Let's begin with a nanobody sitting against small ubiquitin-related modifier 2, or SUMO2.

Here is the target: MADEKPKEGVKTENNDHINLKVAGQDGSVVQFKIKRHTPLSKLMKAYCERQGLSMRQIRFRFDGQPINETDTPAQLEMEDEDTIDVFQQQTGGVY

And here is the starting nanobody: QVQLVESGGGVVQPGRSLRLSCAASGFTVSTSDMGWYRQAPGKQRELVASINDGSDVLNYADSVKGRFTISRDNSKNTMYLQMNSLKPEDTAVYYCARKVELDARVGDTKIYWGQGTQVTVSS

The predicted pose of the binder on its target:
């Protein structure tokens, strides 16, 4: 099994990244590239910015468990193409 | 005063490559959330690629994944978009953008735009 593509010599910054899918309750899926040791809060922020949402409006879960701000893909043992699920936060009108 | 100046656009044949540059002044590229957007005639402006401070989270539009790469050179205070395997569908005005978070609690942001650079892909 020779999976040695020499294209990695092209100067790209995403060699160290894994792909994670972020799935909304509306059936939408957005894919991000994130380094394995980067706090997932940075991915959650990027998702909210892309979707026009507030972090206070939604919650993120992996394997049914809430994701903490300091969790990393490595700590949660995430693998390439894993999915993070997004749910609406029912805090209603606060602030 | 914040300025974003795009360059590197042009007319190319399908399958060719271009590299866009966004030279920034009045702020530091390395600590900013930034992105590239494009707008084709008669269409709305759409996100092409984004990069956060620290370059550790990247996002690409599905239509450009695997072909485009966003990057930056902090010593030149410049962001780049490497565009490979260009298709006629990539024809658009490309805009550099800086995103400024106004209120982290609600995710409120302001976007500063450059003037745009035209990319035309045609045989």
């Amino acid at each position: 099994m020779a999976d040695e593509k020499p294209k990695e010599g092209v100067k790209t910054e995403n060699n160290d990244h894994i792909n994670l899918k972020v799935a909304g309750q509306d059936g939408s899926v957005v894919q991000f590239k994130i380094k394995r040791h980067t706090p997932l809060s940075k991915l959650m922020k990027a998702y909210c910015e892309r979707q026009g949402l507030s972090m206070r409006q939604i919650r993120f879960r992996f394997d049914g468990q809430p994701i903490n701000e300091t969790d990393t893909p490595a700590q949660l043992e995430m693998e390439d193409e894993d999915t993070i699920d997004v749910f609406q936060q029912q805090t209603g009108g606060v602030y | 005063q914040v300025q974003l100046v795009e360059s590197g656009g042009g007319v190319v044949q399908p399958g060719r490559s271009l590299r866009l540059s966004c030279a920034a002044s009045g702020f530091t590229v390395s600590t900013s959330d930034m992105g590239w957007y494009r707008q084709a005639p008669g269409k709305q402006r759409e996100l092409v690629a984004s990069i956060n401070d620290g370059s550790d989270v990247l996002n690409y539009a599905d239509s450009v994944k695997g072909r485009f790469t966003i990057s930056r050179d902090n010593s030149k205070n410049t962001m780049y978009l490497q565009m490979n395997s260009l298709k006629p569908e990539d024809t658009a005005v490309y805009y550099c953008a800086r995103k400024v978070e106004l209120d982290a609690r609600v995710g409120d942001t302001k976007i500063y735009w450059g003037q745009g650079t035209q990319v035309t892909v045609s045989s």

The structures and binding changes we'll follow are computed predictions, not experimental observations. Numbering runs sequentially along each chain, without an antibody scheme, and all mutations are in the binder.

The nanobody lays its CDR2 along a target strand, beside a helix. Binder D56 and L58 pair backbone to backbone with target K35 and K33. Between them, V57 rests against target I34, K42 and L43. D56 also forms a salt bridge with target K42 and a hydrogen bond to target T38, while binder N59 lies against target F32 and hydrogen-bonds to target R50 and the backbone of Q31.

From the framework, Y60 leans on target K33, and K65 hydrogen-bonds to target Q31. Along the helix, binder E101 pairs with target K45, and binder D33 sits near the like charge of target E49. This design is our first running best.

## Variant 1

We start with S55->T + L58->H + N59->P, and predicted affinity declines steeply from the running best. L58 paired with target K33, and N59 hydrogen-bonded to target Q31 and R50; now the binder cannot be placed reliably. Proline lacks asparagine's amide and restricts the backbone, so it may disturb the strand pairing.

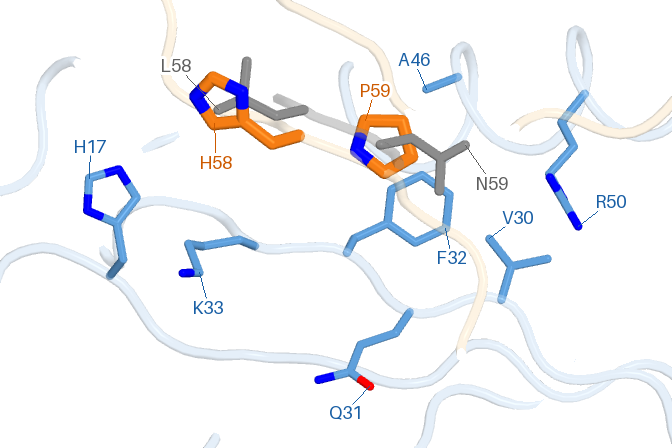
L58->H and N59->P near target H17, Q31, F32, K33 and R50, with old side chains gray, new ones orange and target residues blue. Only one of the repeated predictions is pictured each time, with dashes for its possible hydrogen bonds; the text counts only contacts that most of the models share.

## Variant 2

For D56->W + K99->E + R105->W, the prediction is much weaker binding than the running best. No dependable complex emerges. K99 and R105 only grazed the target, whereas D56 engaged target T38 and K42. Losing that carboxylate is a plausible cost, and E99 might also repel target E49.

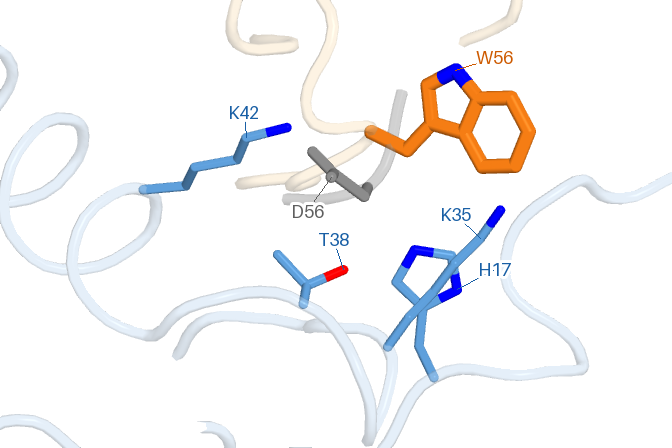
D56->W, overlaid on the earlier pose, with target H17, K35, T38 and K42.

## Variant 3

With D56->G + V57->A + E101->M, modelled binding deteriorates sharply. The binder's position becomes uncertain. Both acids that paired with target K42 and K45 are gone, and alanine offers less surface than valine to target I34 and L43, so charge pairing and packing probably suffer together.

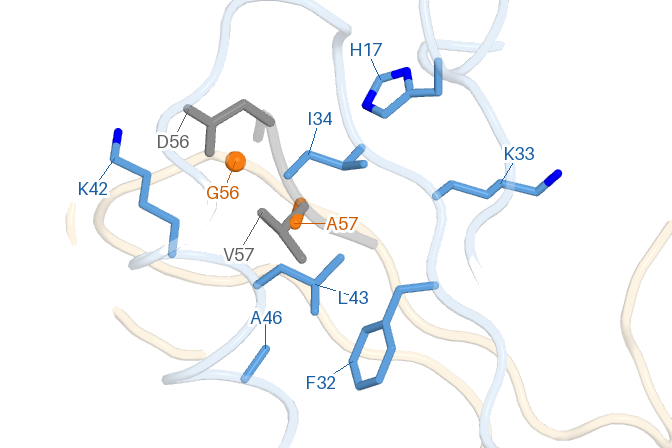
V57->A and D56->G on the earlier pose, with target I34, K42 and L43.

## Variant 4

Applied to the running best, V29->S + T109->K + I111->R favors binding in the prediction. None of the old residues held a steady contact, and neither do S29 and R111. K109, however, forms a salt bridge with target E49, despite the nearby positive charge of target K45. That pair is the likeliest explanation, although no variant isolates it. We carry all three mutations forward in the new running best.

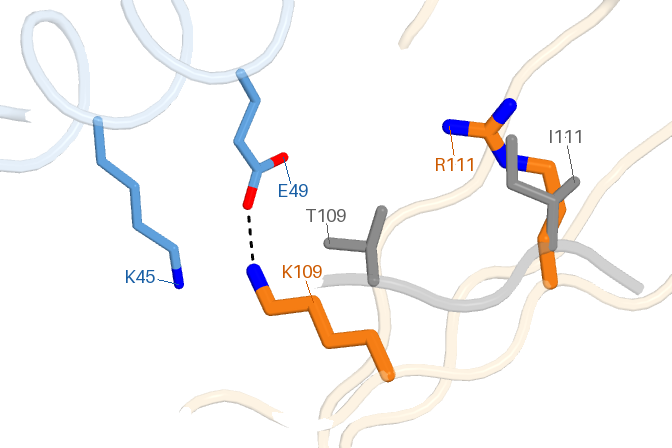
T109->K and I111->R with target K45 and E49, the old binder overlaid on the new pose.

## Variant 5

D56->I + V57->D + L58->Y + N59->V is a large predicted loss for binding. We get no trustworthy pose, but look at the chemistry. An acid replaces the valine against target I34 and L43, while hydrocarbons replace the polar partners of target K42 and R50. The pattern appears to be the reverse of what this surface suits.

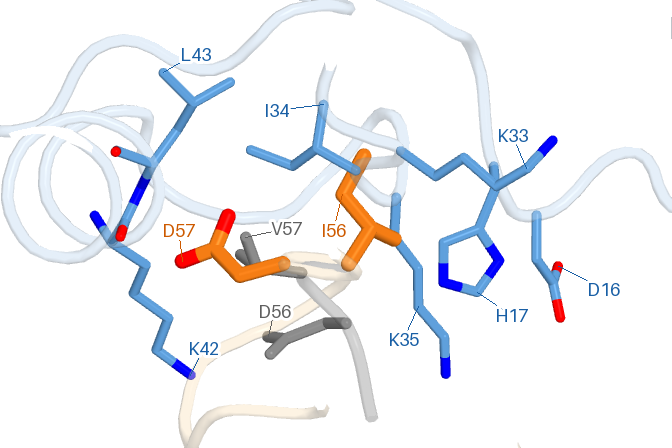
V57->D and D56->I on the earlier pose, with target I34, K35, K42 and L43.

## Variant 6

Next comes D56->L + L58->Q + N59->D + K109->R, and computed affinity falls far below the running best. The binder sits differently. L56 and Q58 hold no steady contact, D59 just brushes target K21, and R109 pairs with target D63 and D85 instead of E49. Those new salt bridges apparently cannot make up for the lost strand pairing.

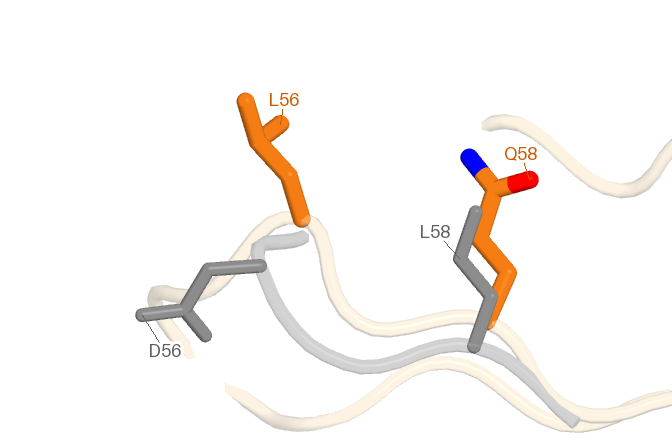
D56->L and L58->Q, the old binder overlaid on the new pose, with no target residue near enough to draw.

## Variant 7

For T31->S + S55->G + L58->I, the call is weaker predicted binding than the running best. Binder position 31 still has no steady contact, G55 keeps the backbone hydrogen bond to target H17, and I58 preserves leucine's contacts with target H17 and K33. The contacts don't explain this decline.

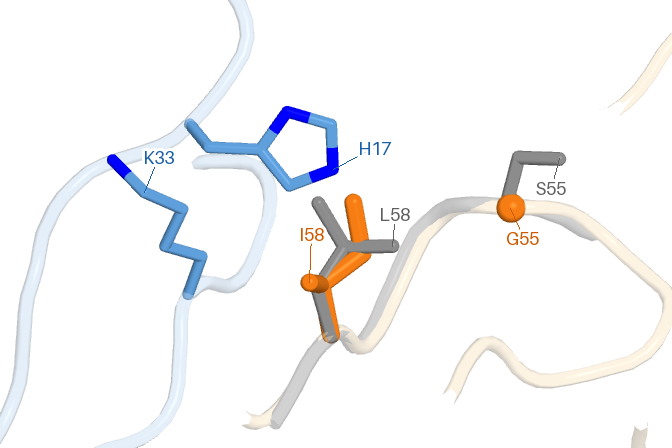
L58->I and S55->G beside target H17 and K33.

## Variant 8

With S55->T + D56->V + L58->Y + K109->N, binding is expected to deteriorate greatly. The complex is no longer well defined. Valine cannot replace the salt bridge from D56 to target K42, nor asparagine the one from K109 to target E49, which may leave the helix poorly held.

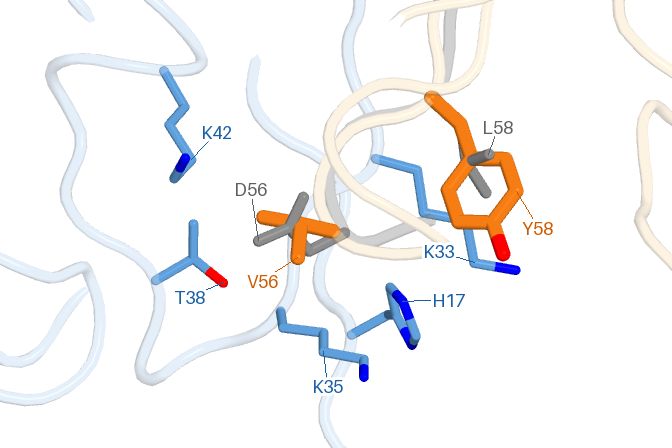
D56->V and L58->Y near target H17, K33, K35, T38 and K42.

## Variant 9

Applied to the running best, S55->F + D56->Y + V57->M + L58->F strongly disfavors modelled binding. No convincing placement is found. This stretch made backbone hydrogen bonds to target H17, K35 and K33. Such bonds need a close approach, which three aromatic rings and a longer side chain at 57 could obstruct.

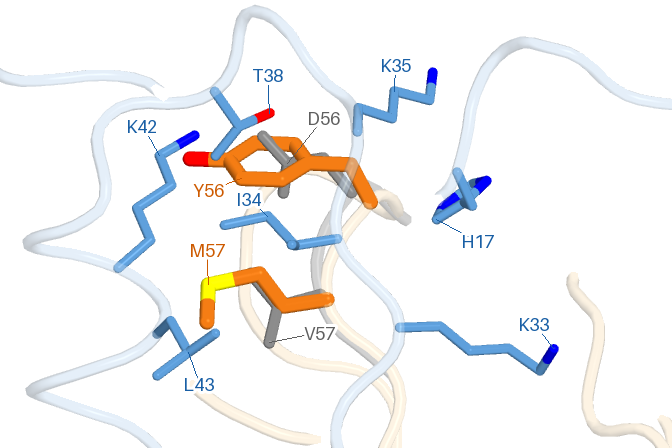
D56->Y and V57->M on the earlier pose, with target I34, K35, T38, K42 and L43.

## Variant 10

N52->Q + G54->Y + N59->E is a heavy loss for predicted binding. N52 and G54 only skimmed target K42 and K35, and the new contacts are uncertain. You might expect glutamate to suit target R50, but it cannot donate a side-chain hydrogen bond to the backbone of target Q31. Replacing glycine may also strain the loop.

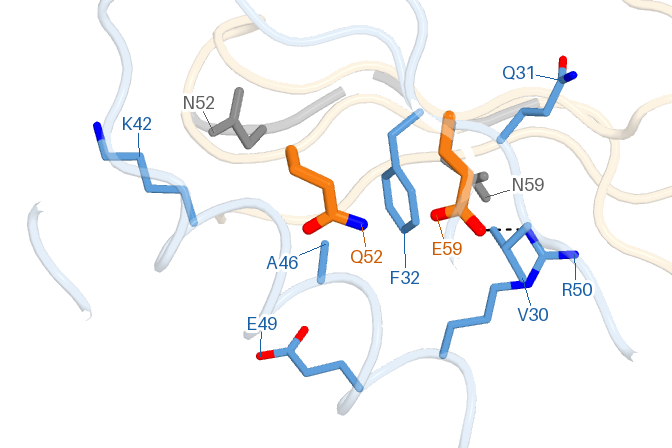
N59->E and N52->Q near target Q31, F32, K42 and R50.

## Variant 11

Now take N52->E + S55->L + V57->Q + N59->T: predicted affinity drops far below the running best. Without a reliable pose, we can only infer why. Glutamine brings a polar group toward target I34 and L43, where valine fitted, and threonine may be too short to reproduce asparagine's bonds to target Q31 and R50.

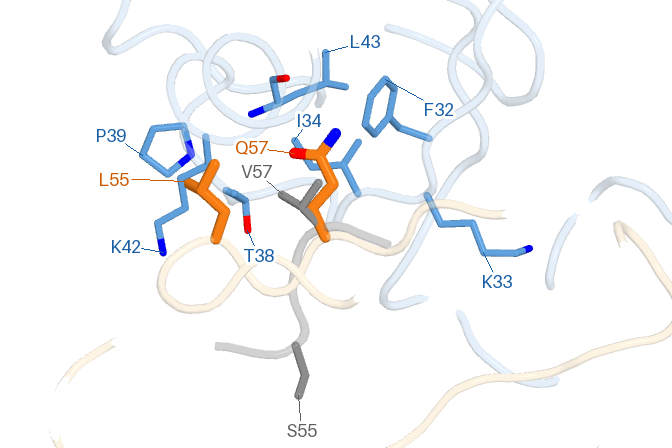
V57->Q and S55->L on the earlier pose, with target I34, T38, K42 and L43.

## Variant 12

For N52->Q + S55->Y + D56->L + V57->Y, the computed verdict is greatly weakened binding. The binder finds no clear seat. Leucine resembles aspartate in shape but offers no charge to target K42, and tyrosine may overfill valine's space against target I34 and L43.

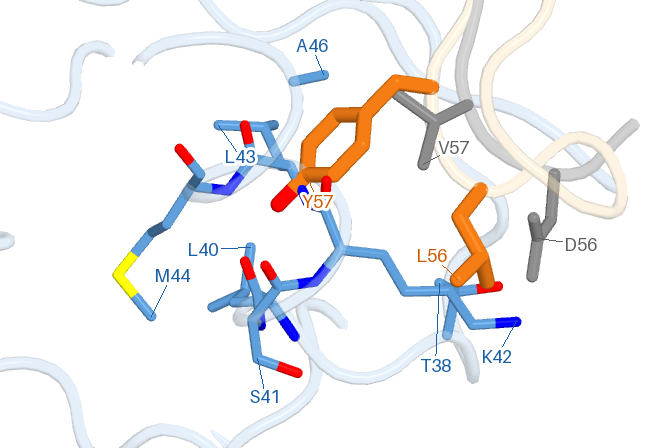
V57->Y and D56->L on the earlier pose, with target T38, K42, L43 and A46.

## Variant 13

With D56->A + L58->H + N59->V, predicted binding deteriorates severely relative to the running best. The pose is in doubt even though V57 remains. Its neighbours lose the side-chain groups that bonded to target T38, K42 and R50, suggesting that the hydrophobic contact needs polar support.

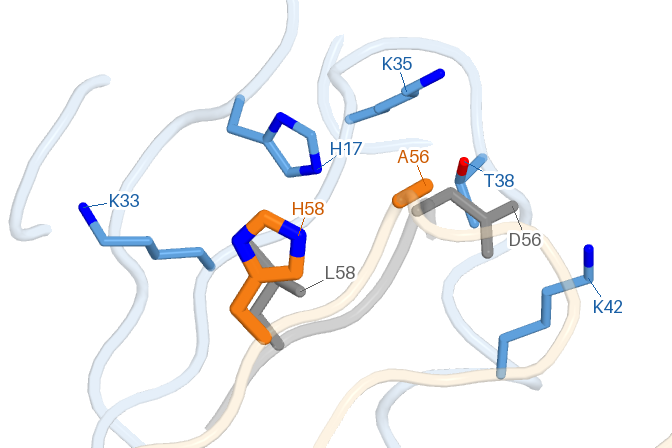
D56->A and L58->H on the earlier pose, with target H17, K33, T38 and K42.

## Variant 14

Introducing N52->Y + D56->I + V57->W + L58->V strongly disfavors binding in the model. The new interface cannot be read with confidence. Tryptophan is hydrophobic, like the valine against target I34 and L43, but may be too bulky, and isoleucine gives up the salt bridge to target K42.

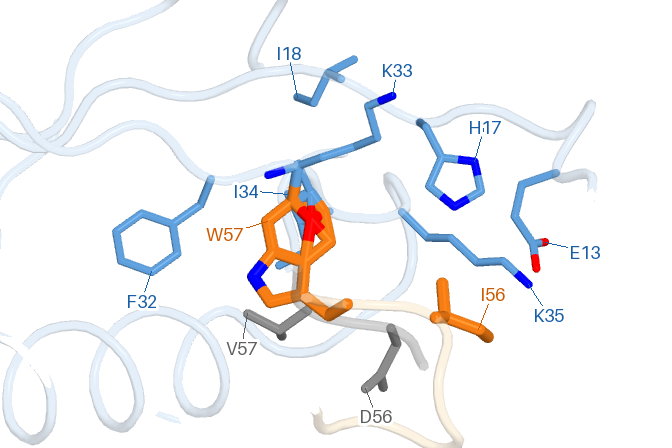
V57->W and D56->I near target H17, F32, K33, I34 and K35.

## Variant 15

N52->H + S55->R + D56->F + L58->V is a major loss for computed binding. No secure arrangement emerges. The loop loses the acid that paired with target K42 and gains an arginine, a shift toward positive charge that probably sits badly near target K35 and K42.

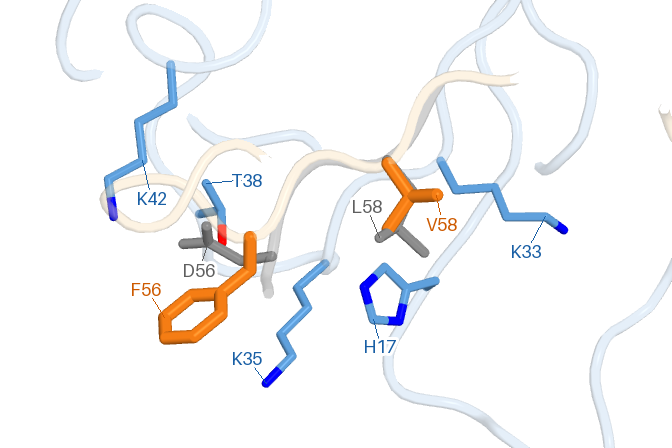
D56->F and L58->V on the earlier pose, with target H17, K33, K35 and K42.

## Variant 16

For L58->I + K99->L + K109->T + R111->Y, expected affinity declines sharply from the running best. In that design, both K99 and K109 form salt bridges with target E49. Removing them along with R111 strips three positive charges from CDR3, which may be why the binder no longer has a credible pose.

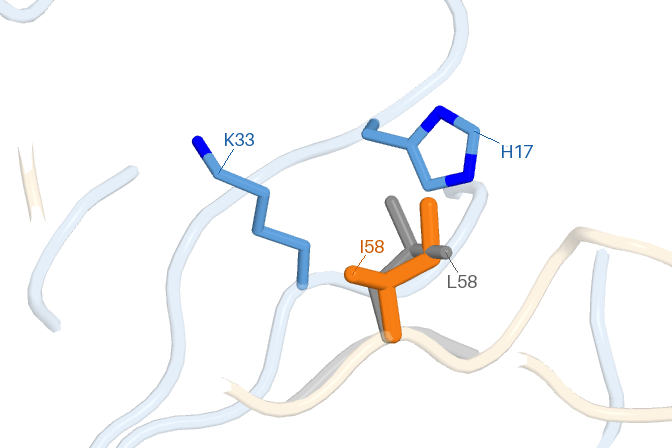
L58->I on the earlier pose, beside target H17 and K33.

## Variant 17

The prediction for L58->I + A104->I + R111->Y is much weaker binding. The pose becomes unreliable, yet A104 and R111 had no steady contacts, and I58 kept leucine's contacts in variant 7. So the contacts offer little explanation, though loop shape or the lost positive charge might matter.

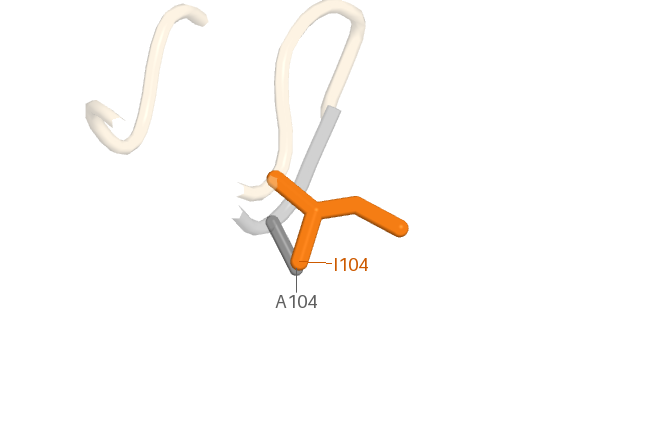
A104->I on the earlier pose, with no target residue near enough to draw.

## Variant 18

With S32->G + N52->D + L58->I + K99->L, predicted binding improves greatly over the running best. Where N52 only brushed target K42, D52 forms a salt bridge. Nearby, D56 gives up its hydrogen bond to target T38 but gains a salt bridge with target K35 and a backbone hydrogen bond to target H17.

L99 rests against target E49 in place of lysine's salt bridge, and R111 now pairs with that acid. I58 keeps the backbone pairing with target K33 but loses leucine's packing, and binder position 32 still makes no steady contact. A better charge match to the target's lysines is an appealing explanation, though we cannot credit any single mutation. All four go forward in the new running best.

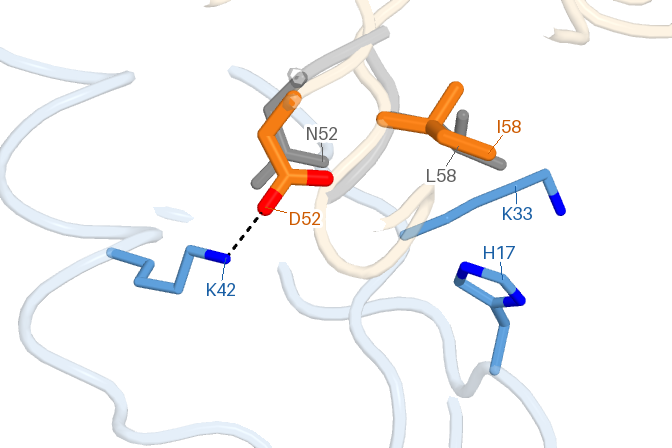
L58->I and N52->D beside target H17, K33 and K42.

## Variant 19

Applied to the running best, D52->K + S55->A + L99->I + R111->Y strongly disfavors predicted binding. K52 trades the salt bridge with target K42 for one with target E49, and touches target A46. I99 and Y111 lose hold of target E49, while A55 keeps its backbone bond to target H17. Elsewhere, D56 loses its bond to target H17 and its packing against K35, and binder K65 loses its bond to target Q31. One new pair seemingly cannot repay these losses.

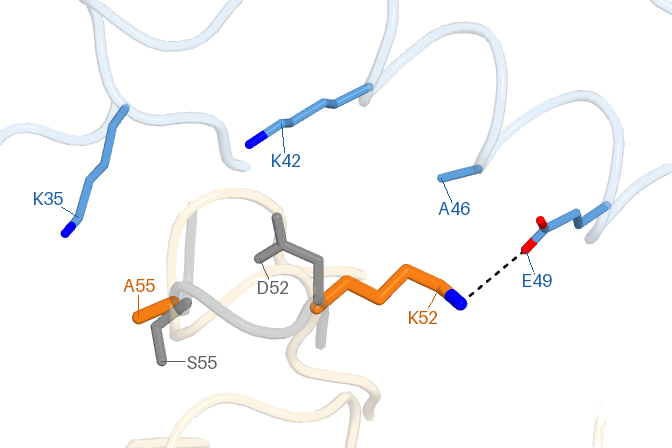
S55->A and D52->K near target K35, K42, A46 and E49.

## What the target wants

The best design overall is variant 18, predicted to bind far better than the start, with a confidently modelled interface. It carries V29->S + S32->G + N52->D + L58->I + K99->L + T109->K + I111->R.

Here is its sequence: QVQLVESGGGVVQPGRSLRLSCAASGFTSSTGDMGWYRQAPGKQRELVASIDDGSDVINYADSVKGRFTISRDNSKNTMYLQMNSLKPEDTAVYYCARLVELDARVGDKKRYWGQGTQVTVSS

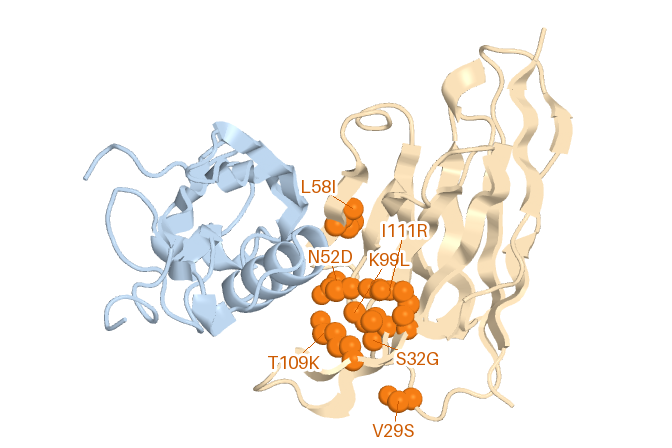
The whole final complex, with the target pale blue, the binder pale orange and side chains that differ from the start as orange spheres.

So what do the predictions favor? Mutations always came in groups, so these preferences are inferences. First, they favor a CDR2 that pairs with the target strand, through the backbones of binder positions 56 and 58. Keep aspartate at 56 for target K35 and K42, a compact valine at 57 for target I34 and L43, and asparagine at 59 for target Q31, F32 and R50. Every variant that changed any of these three fared far worse. Position 58 can hold leucine or isoleucine, with no evidence that isoleucine is itself a gain, and framework L47, Y60 and K65 add supporting contacts.

Second, they favor matching charge locally. Binder D52, D53 and D56 gather around target K42, while binder K109 and R111 pair with target E49, and L99 packs beside it. An acid at 52 is no guarantee, since glutamate there did not rescue a variant that also changed 57 and 59.

Finally, the predictions argue against crowding CDR2 with aromatic rings, making position 57 polar, adding positive charge near the target's lysines, or removing the basic side chains at 109 and 111. They favor a compact strand with a small hydrophobic centre, acids facing target K35 and K42, and bases facing target E49.